# Nanobody design review: a bacterial PIN domain nuclease

The target is a bacterial PIN domain nuclease, possibly one domain of a longer protein: MKKKFLIDTDIIIYWLANKYPSIDLRMKQAGRKSVFISSITVAELYFGAYNSVRKEENLGVAEGLLAKIDIVPFDEKAGKYFGEMKASLKRKGRIISDSDIFIAATAFSNNLILVTNNEEHFGRIKNLTIENWAS

The starting binder is a 120-residue nanobody: QVQLQESGGGLVQAGGSLRLSCAASGSTSNIYEMGWYRQAPGKQRELVAAILKMVFDGYANSVKGRFTISRDNAANTVYLQMNSLKPEDTAVYYCNVRLVKEGLNGEQYWGQGTQVTVSS

In silico complex, binder last:
């Protein structure tokens, strides 16, 4: 079975900024058809662009990427997992951001491996398969 | 801070081929995308092809199957192989590079352009 990946927002940012060469290697190994981002990452990238001093240029960065990468929407199935994950984390006193839970739920509901550099936060979510391409 | 040097344009018969190159120099370490745009007289500049990193290429519908973009990262050079050229491909072709600095602050740079003329 070929592995498929949901890339979190920070990994996308590091990738475009050339911060970690290991991300480029892993992207090449996975292949374009096996790499996805969440609609939540889309929202975060647009927020970053609209909230920046250089809005037009930063919108260009976001739009150029989004024209070339496949996007997974957050849907009703992922919503059920979001609720379960958030409630479980709250009971354990282990709060992570709603954006991260949305992304994790999207990955889990679609059987995608979540690619993140924040292993501590996402490691708190049971049964979520994680890889770190920044290491 | 990035300088672009284009080459490879010229006059060619319909059905022919050309290969454009664009070498980037200067502060090139943050370039994440290189590409080609074109502008025909009286028209807006349009994307022809771009390649993000080494993996994610994209093409305008009008050139798919005829044009191939490639990138040599060691030389910071992007190429556009143009096959089966049509008179409609006549335009000034511009090299474009995009880079980000800290926090996804985008910048882009343009070449001066190279003329491609396809005669019928």

The site is largely helical, with hydrophobic target residues I13, W15, L16, V61 and L65 alongside polar N18, D24, R32, N58 and K68. Numbering runs sequentially along each chain, without an antibody scheme. All structures and effects on binding were predicted by computer, and none was measured. Edits are always to the binder, and each trial was compared with the parent sequence, the best design up to that point.

## Trial 1: R98T/E107Y

In CDR3, R98 grazed target G60 and V61, while E107 grazed target R54 and E57. The variant ranked worse and could not be placed reliably. Such faint contacts do not explain the loss, and neither edit can be singled out.

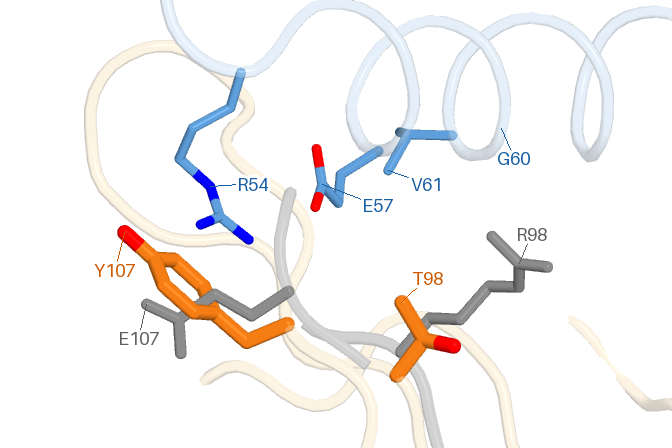
R98T/E107Y near target R54, E57, G60 and V61, with old side chains gray, new ones orange and target residues blue. Throughout, dashed lines are the polar contacts of just the one model drawn; the description keeps to bonds found in a majority of the models.

## Trial 2: K53Q

K53 in CDR2 lay against target W15, hydrogen-bonded to its backbone and to N18, and formed a salt bridge with D24. Glutamine was predicted to be damaging, and its pose was uncertain. In this parent sequence, the charge pairing with D24 may have mattered.

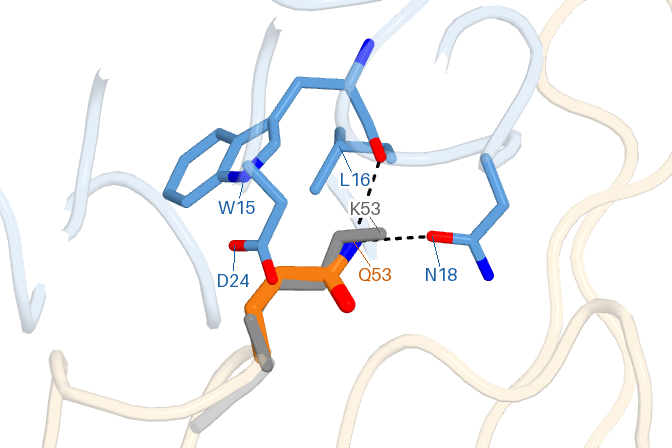
K53Q beside target W15, L16, N18 and D24.

## Trial 3: I31V/E33D

In CDR1, the I31 backbone hydrogen-bonded to target N18, and E33 formed a salt bridge with target K68. Shortening both side chains lowered the ranking and left no dependable pose. Aspartate may reach K68 less easily, although valine could share the blame.

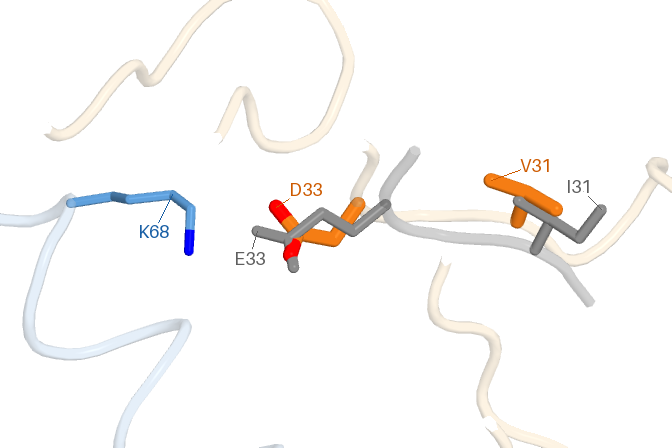
I31V/E33D with target K68.

## Trial 4: E33G

This edit removed only the side chain that paired with target K68. The modelled interface deteriorated sharply, with no trustworthy placement. The salt bridge is probably important, though glycine may also loosen the backbone.

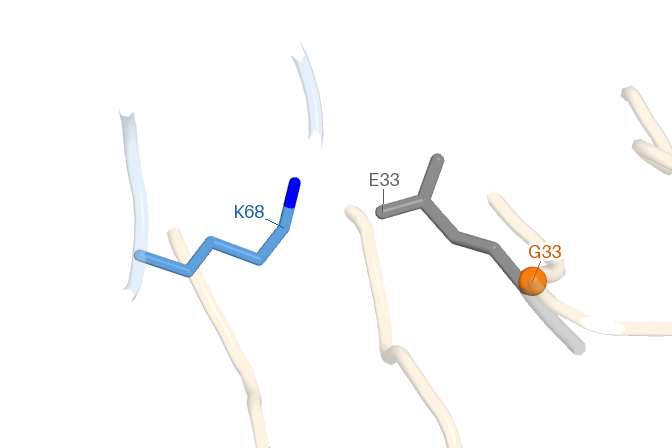
E33G laid onto the earlier design's pose, with target K68.

## Trial 5: L52A/N105F

L52 in CDR2 nestled against target W15, L65 and K68, while N105 in CDR3 only brushed target N58. The pair ranked far worse and gave no reliable pose. Alanine plausibly left a hydrophobic gap, but the added phenylalanine was never tested separately.

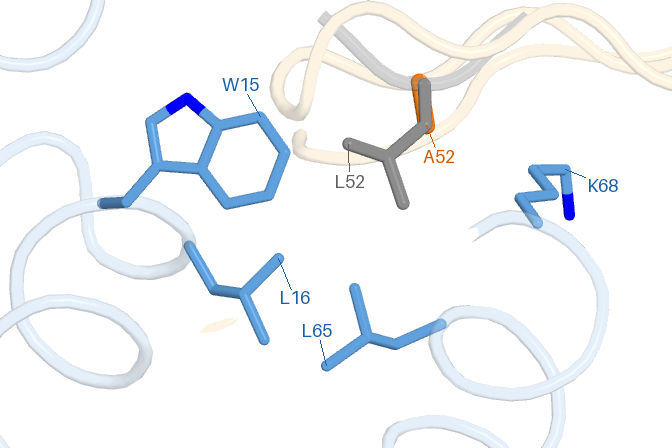
L52A laid onto the earlier design's pose, with target W15, L16, L65 and K68.

## Trial 6: E33Y/K53Q

These edits replaced the binder's charged partners for target K68 and D24. The combination was predicted to be severely damaging, and its pose was unresolved. Neither replacement can form a salt bridge, consistent with the earlier single edits at these positions.

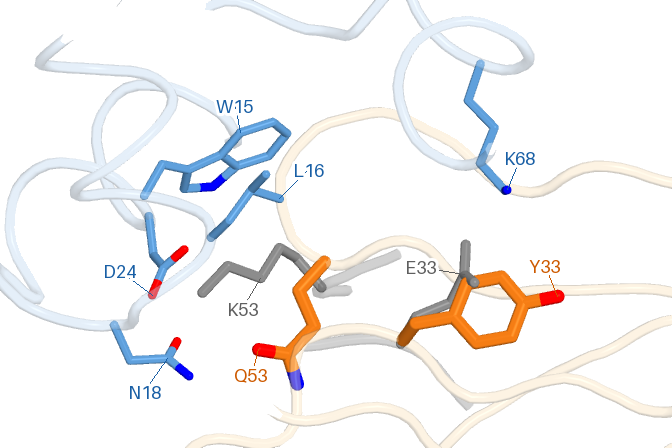
E33Y/K53Q laid onto the earlier design's pose, with target W15, N18, D24 and K68.

## Trial 7: M54S/V55L

In CDR2, M54 had no consistent target contact, and V55 rested on target K28. The variant ranked higher and became the parent sequence. L55 reached target W15, M27, G31 and R32, while S54 skimmed K28. Binder K53 gained packing with L16 but lost its bonds to N18 and D24, and binder I31 lost its bond to N18. Broader packing may have outweighed these losses, though the edits cannot be credited separately.

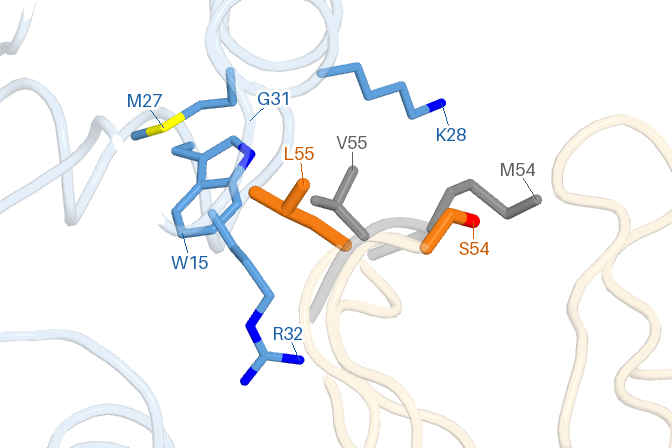
M54S/V55L among target W15, M27, K28, G31 and R32.

## Trial 8: V100F

V100 in CDR3 sat on target L16, A17 and V61. Phenylalanine was predicted to be tolerated, ranking about the same, and was not adopted. The ring kept those contacts and added I13. Binder E102 gained a salt bridge with target K19 and binder L104 met G48, but L55 lost contact with W15, G31 and R32. Gains and losses may have cancelled.

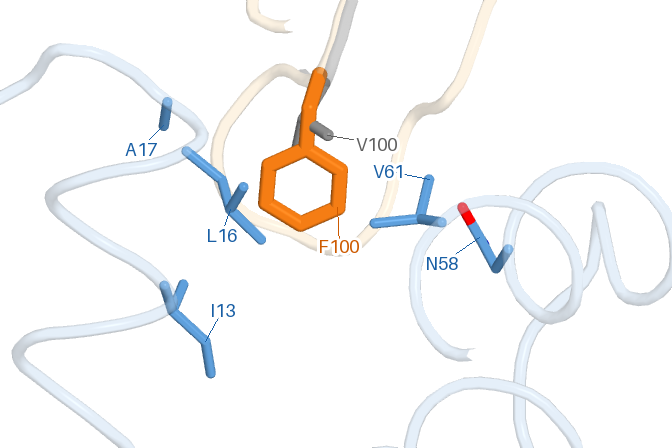
V100F against target I13, L16, A17 and V61.

## Trial 9: R98S/G103D

Both CDR3 residues were peripheral, with R98 just reaching target G60 and G103 just reaching I13. The variant ranked far lower. S98 had no lasting contact, and D103 grazed target N58. These small changes do not account for the drop, and an effect on loop shape is only a possibility.

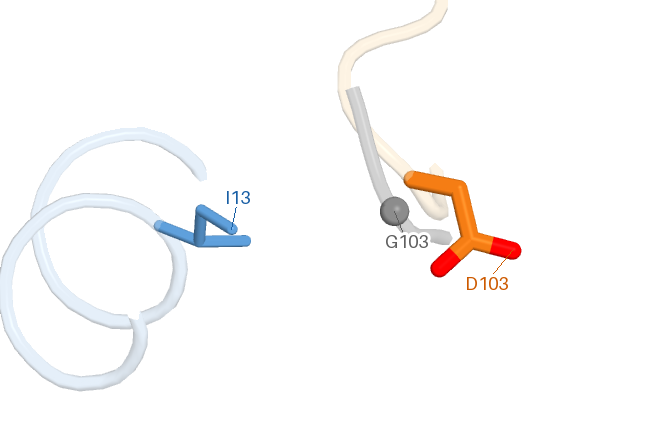
G103D near target I13.

## Trial 10: K53Q/V100F

Binder K53 now bonded only to the target W15 backbone and lay against W15 and L16, while V100 touched L16, A17 and V61. The modelled interface improved, and both edits were carried forward.

Q53 kept the W15 contacts and restored the hydrogen bond to N18, and F100 again added I13. In CDR1, N30 bonded to the target A17 backbone and I31 regained N18, although binder L55 lost W15 and M27. Since V100F alone was neutral, glutamine apparently helped, at least alongside phenylalanine. Unlike in trial 2, it had no D24 salt bridge to forfeit.

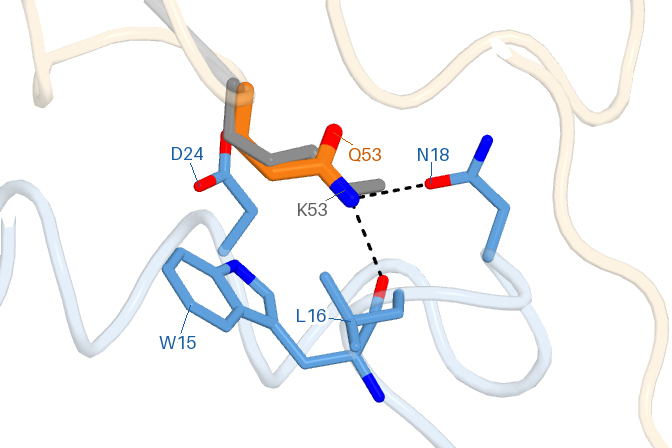
K53Q near target W15, L16, N18 and D24.

## Trial 11: G106A

G106 in CDR3 made a backbone hydrogen bond to target N58. Alanine was predicted to be advantageous and joined the parent sequence. A106 packed against target E57 and bonded through its backbone to R54, while binder N105 also bonded to R54 and binder L104 touched S52. The methyl group may both add surface and steady the loop.

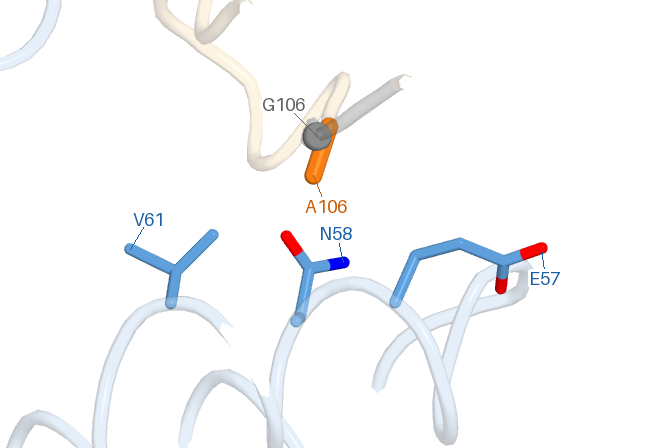
G106A beside target E57, N58 and V61.

## Trial 12: A50E/L52Y

In CDR2, A50 lightly touched target K68, and L52 fitted among W15, L16, L65 and K68. This variant ranked much worse and had no convincing pose. Tyrosine may be too bulky here, or the new glutamate may be poorly accommodated despite the nearby lysine.

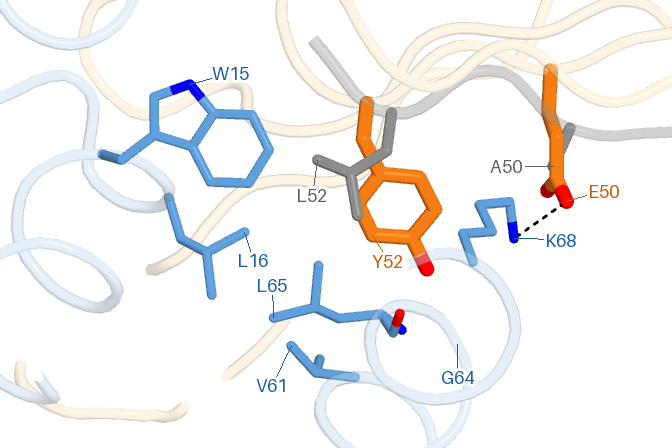
A50E/L52Y near target W15, L16, L65 and K68.

## Trial 13: L104F

L104 in CDR3 lay against target G48 and S52, with a backbone hydrogen bond to N58. Phenylalanine ranked better and was retained. It kept that bond and packed against I13, L45, G48 and N58, while binder S54 settled onto K28. The ring probably fills the partly hydrophobic space beside G48 more completely.

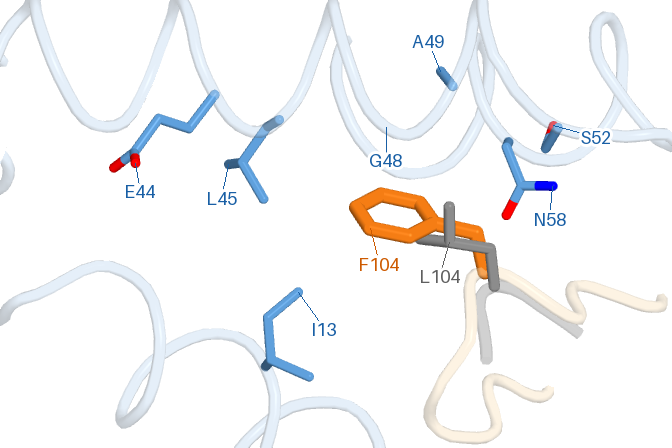
L104F among target I13, L45, G48, S52 and N58.

## Trial 14: Q53H

Binder Q53 leaned on target W15 and hydrogen-bonded to its backbone and to N18. With histidine, the modelled interface deteriorated. H53 preserved those interactions and also touched D24, but binder L52 lost contact with K68. The rigid ring may have disturbed its neighbour, though that is a tentative explanation.

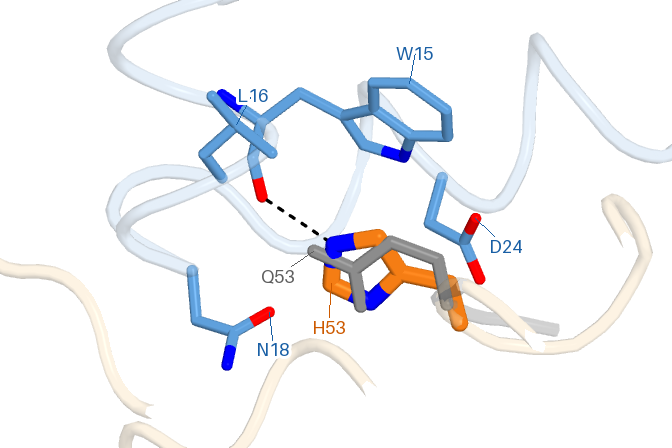
Q53H with target W15, L16, N18 and D24.

## Trial 15: F104G

This edit removed the binder ring that contacted target I13, L45, G48 and N58. The design ranked lower. G104 kept only the backbone bond to N58, and binder E102 no longer packed against K19, suggesting that the bond cannot substitute for side-chain packing.

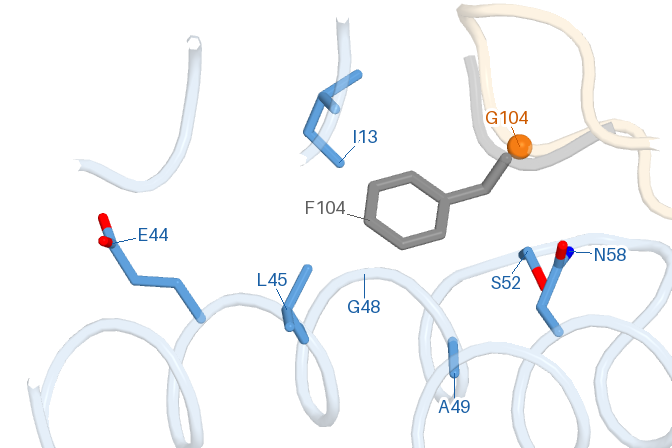
F104G near target I13, L45, G48 and N58.

## Trial 16: F104T

The same ring, set against target I13, L45, G48 and N58, was exchanged for a small polar side chain. The edit was predicted to be highly damaging. T104 merely grazed N58, losing both the packing and the backbone bond, although binder A106 gained a bond to N58. That additional loss at position 104 may explain why threonine fared worse than glycine.

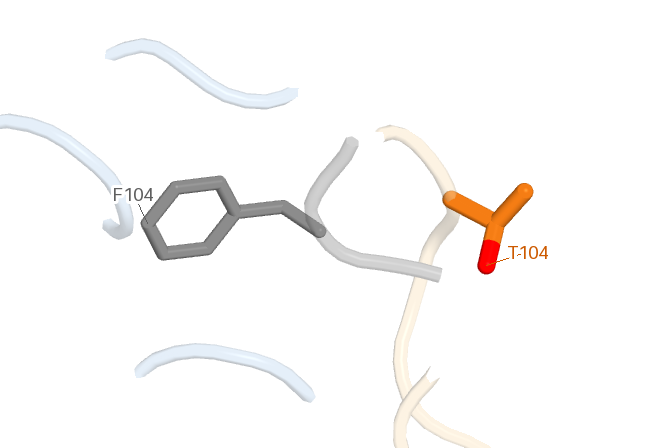
F104T with the old binder laid onto the new pose, and no target residue close enough to be drawn.

## Trial 17: K101T/E102V

In CDR3, K101 brushed target A17, while E102 lay against Y14 and K19 and formed a salt bridge with the latter. The ranking was essentially unchanged, so the parent sequence stayed. T101 still brushed A17, V102 packed against I13 and Y14, and binder F104 lost L45. New hydrophobic contact may have offset the missing salt bridge.

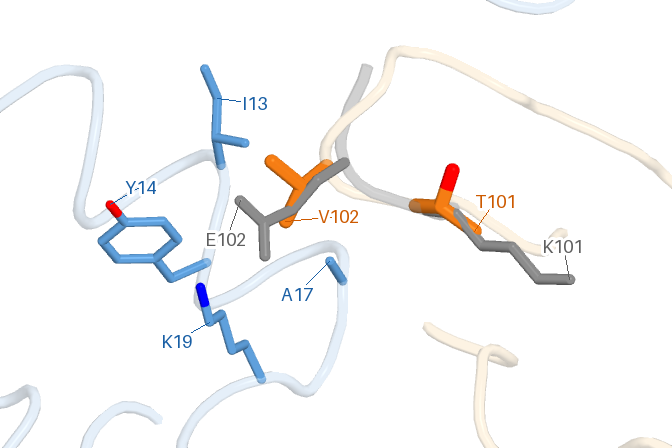
K101T/E102V near target I13, Y14, A17 and K19.

## The resulting design

The best design came from trial 13 and carried K53Q/M54S/V55L/V100F/L104F/G106A. It ranked far better than the start, with a confidently predicted interface.

Its sequence is: QVQLQESGGGLVQAGGSLRLSCAASGSTSNIYEMGWYRQAPGKQRELVAAILQSLFDGYANSVKGRFTISRDNAANTVYLQMNSLKPEDTAVYYCNVRLFKEGFNAEQYWGQGTQVTVSS

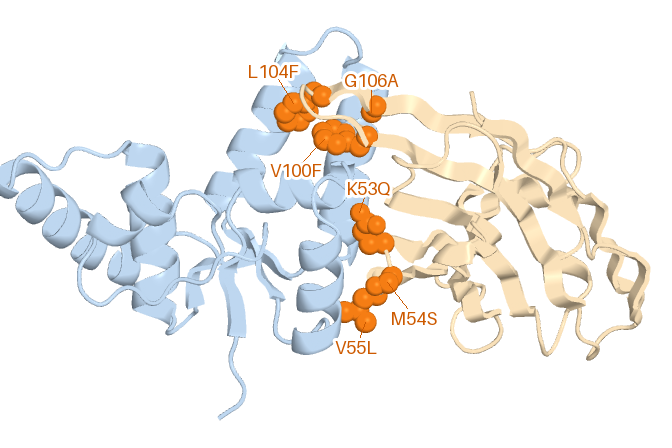
The final complex, with the target pale blue, the binder pale orange and side chains that differ from the start as orange spheres.

## What this target wants

The predictions favor hydrophobic packing from both CDR2 and CDR3, supported by specific polar contacts. In CDR2, they favor leucine at 52 against target W15, L16 and L65, and S54 with L55 near target K28, G31 and R32. Binder F56 also packed against W15 and I69, and D57 paired with R32, but neither was varied.

In CDR3, the predictions favor phenylalanine at 104 against target I13, L45 and G48, and alanine at 106 beside E57. Position 100 accepted valine or phenylalanine over target L16, A17 and V61. Among polar contacts, they favor binder E33 opposite K68 and, once the 54/55 edits and F100 were present, glutamine at 53 bonding to W15 and N18. The E102 salt bridge appeared replaceable.

They disfavor removing E33, histidine at 53, and glycine or threonine at 104. Changes to L52 or R98 also warrant caution, although those losses all came with a second edit.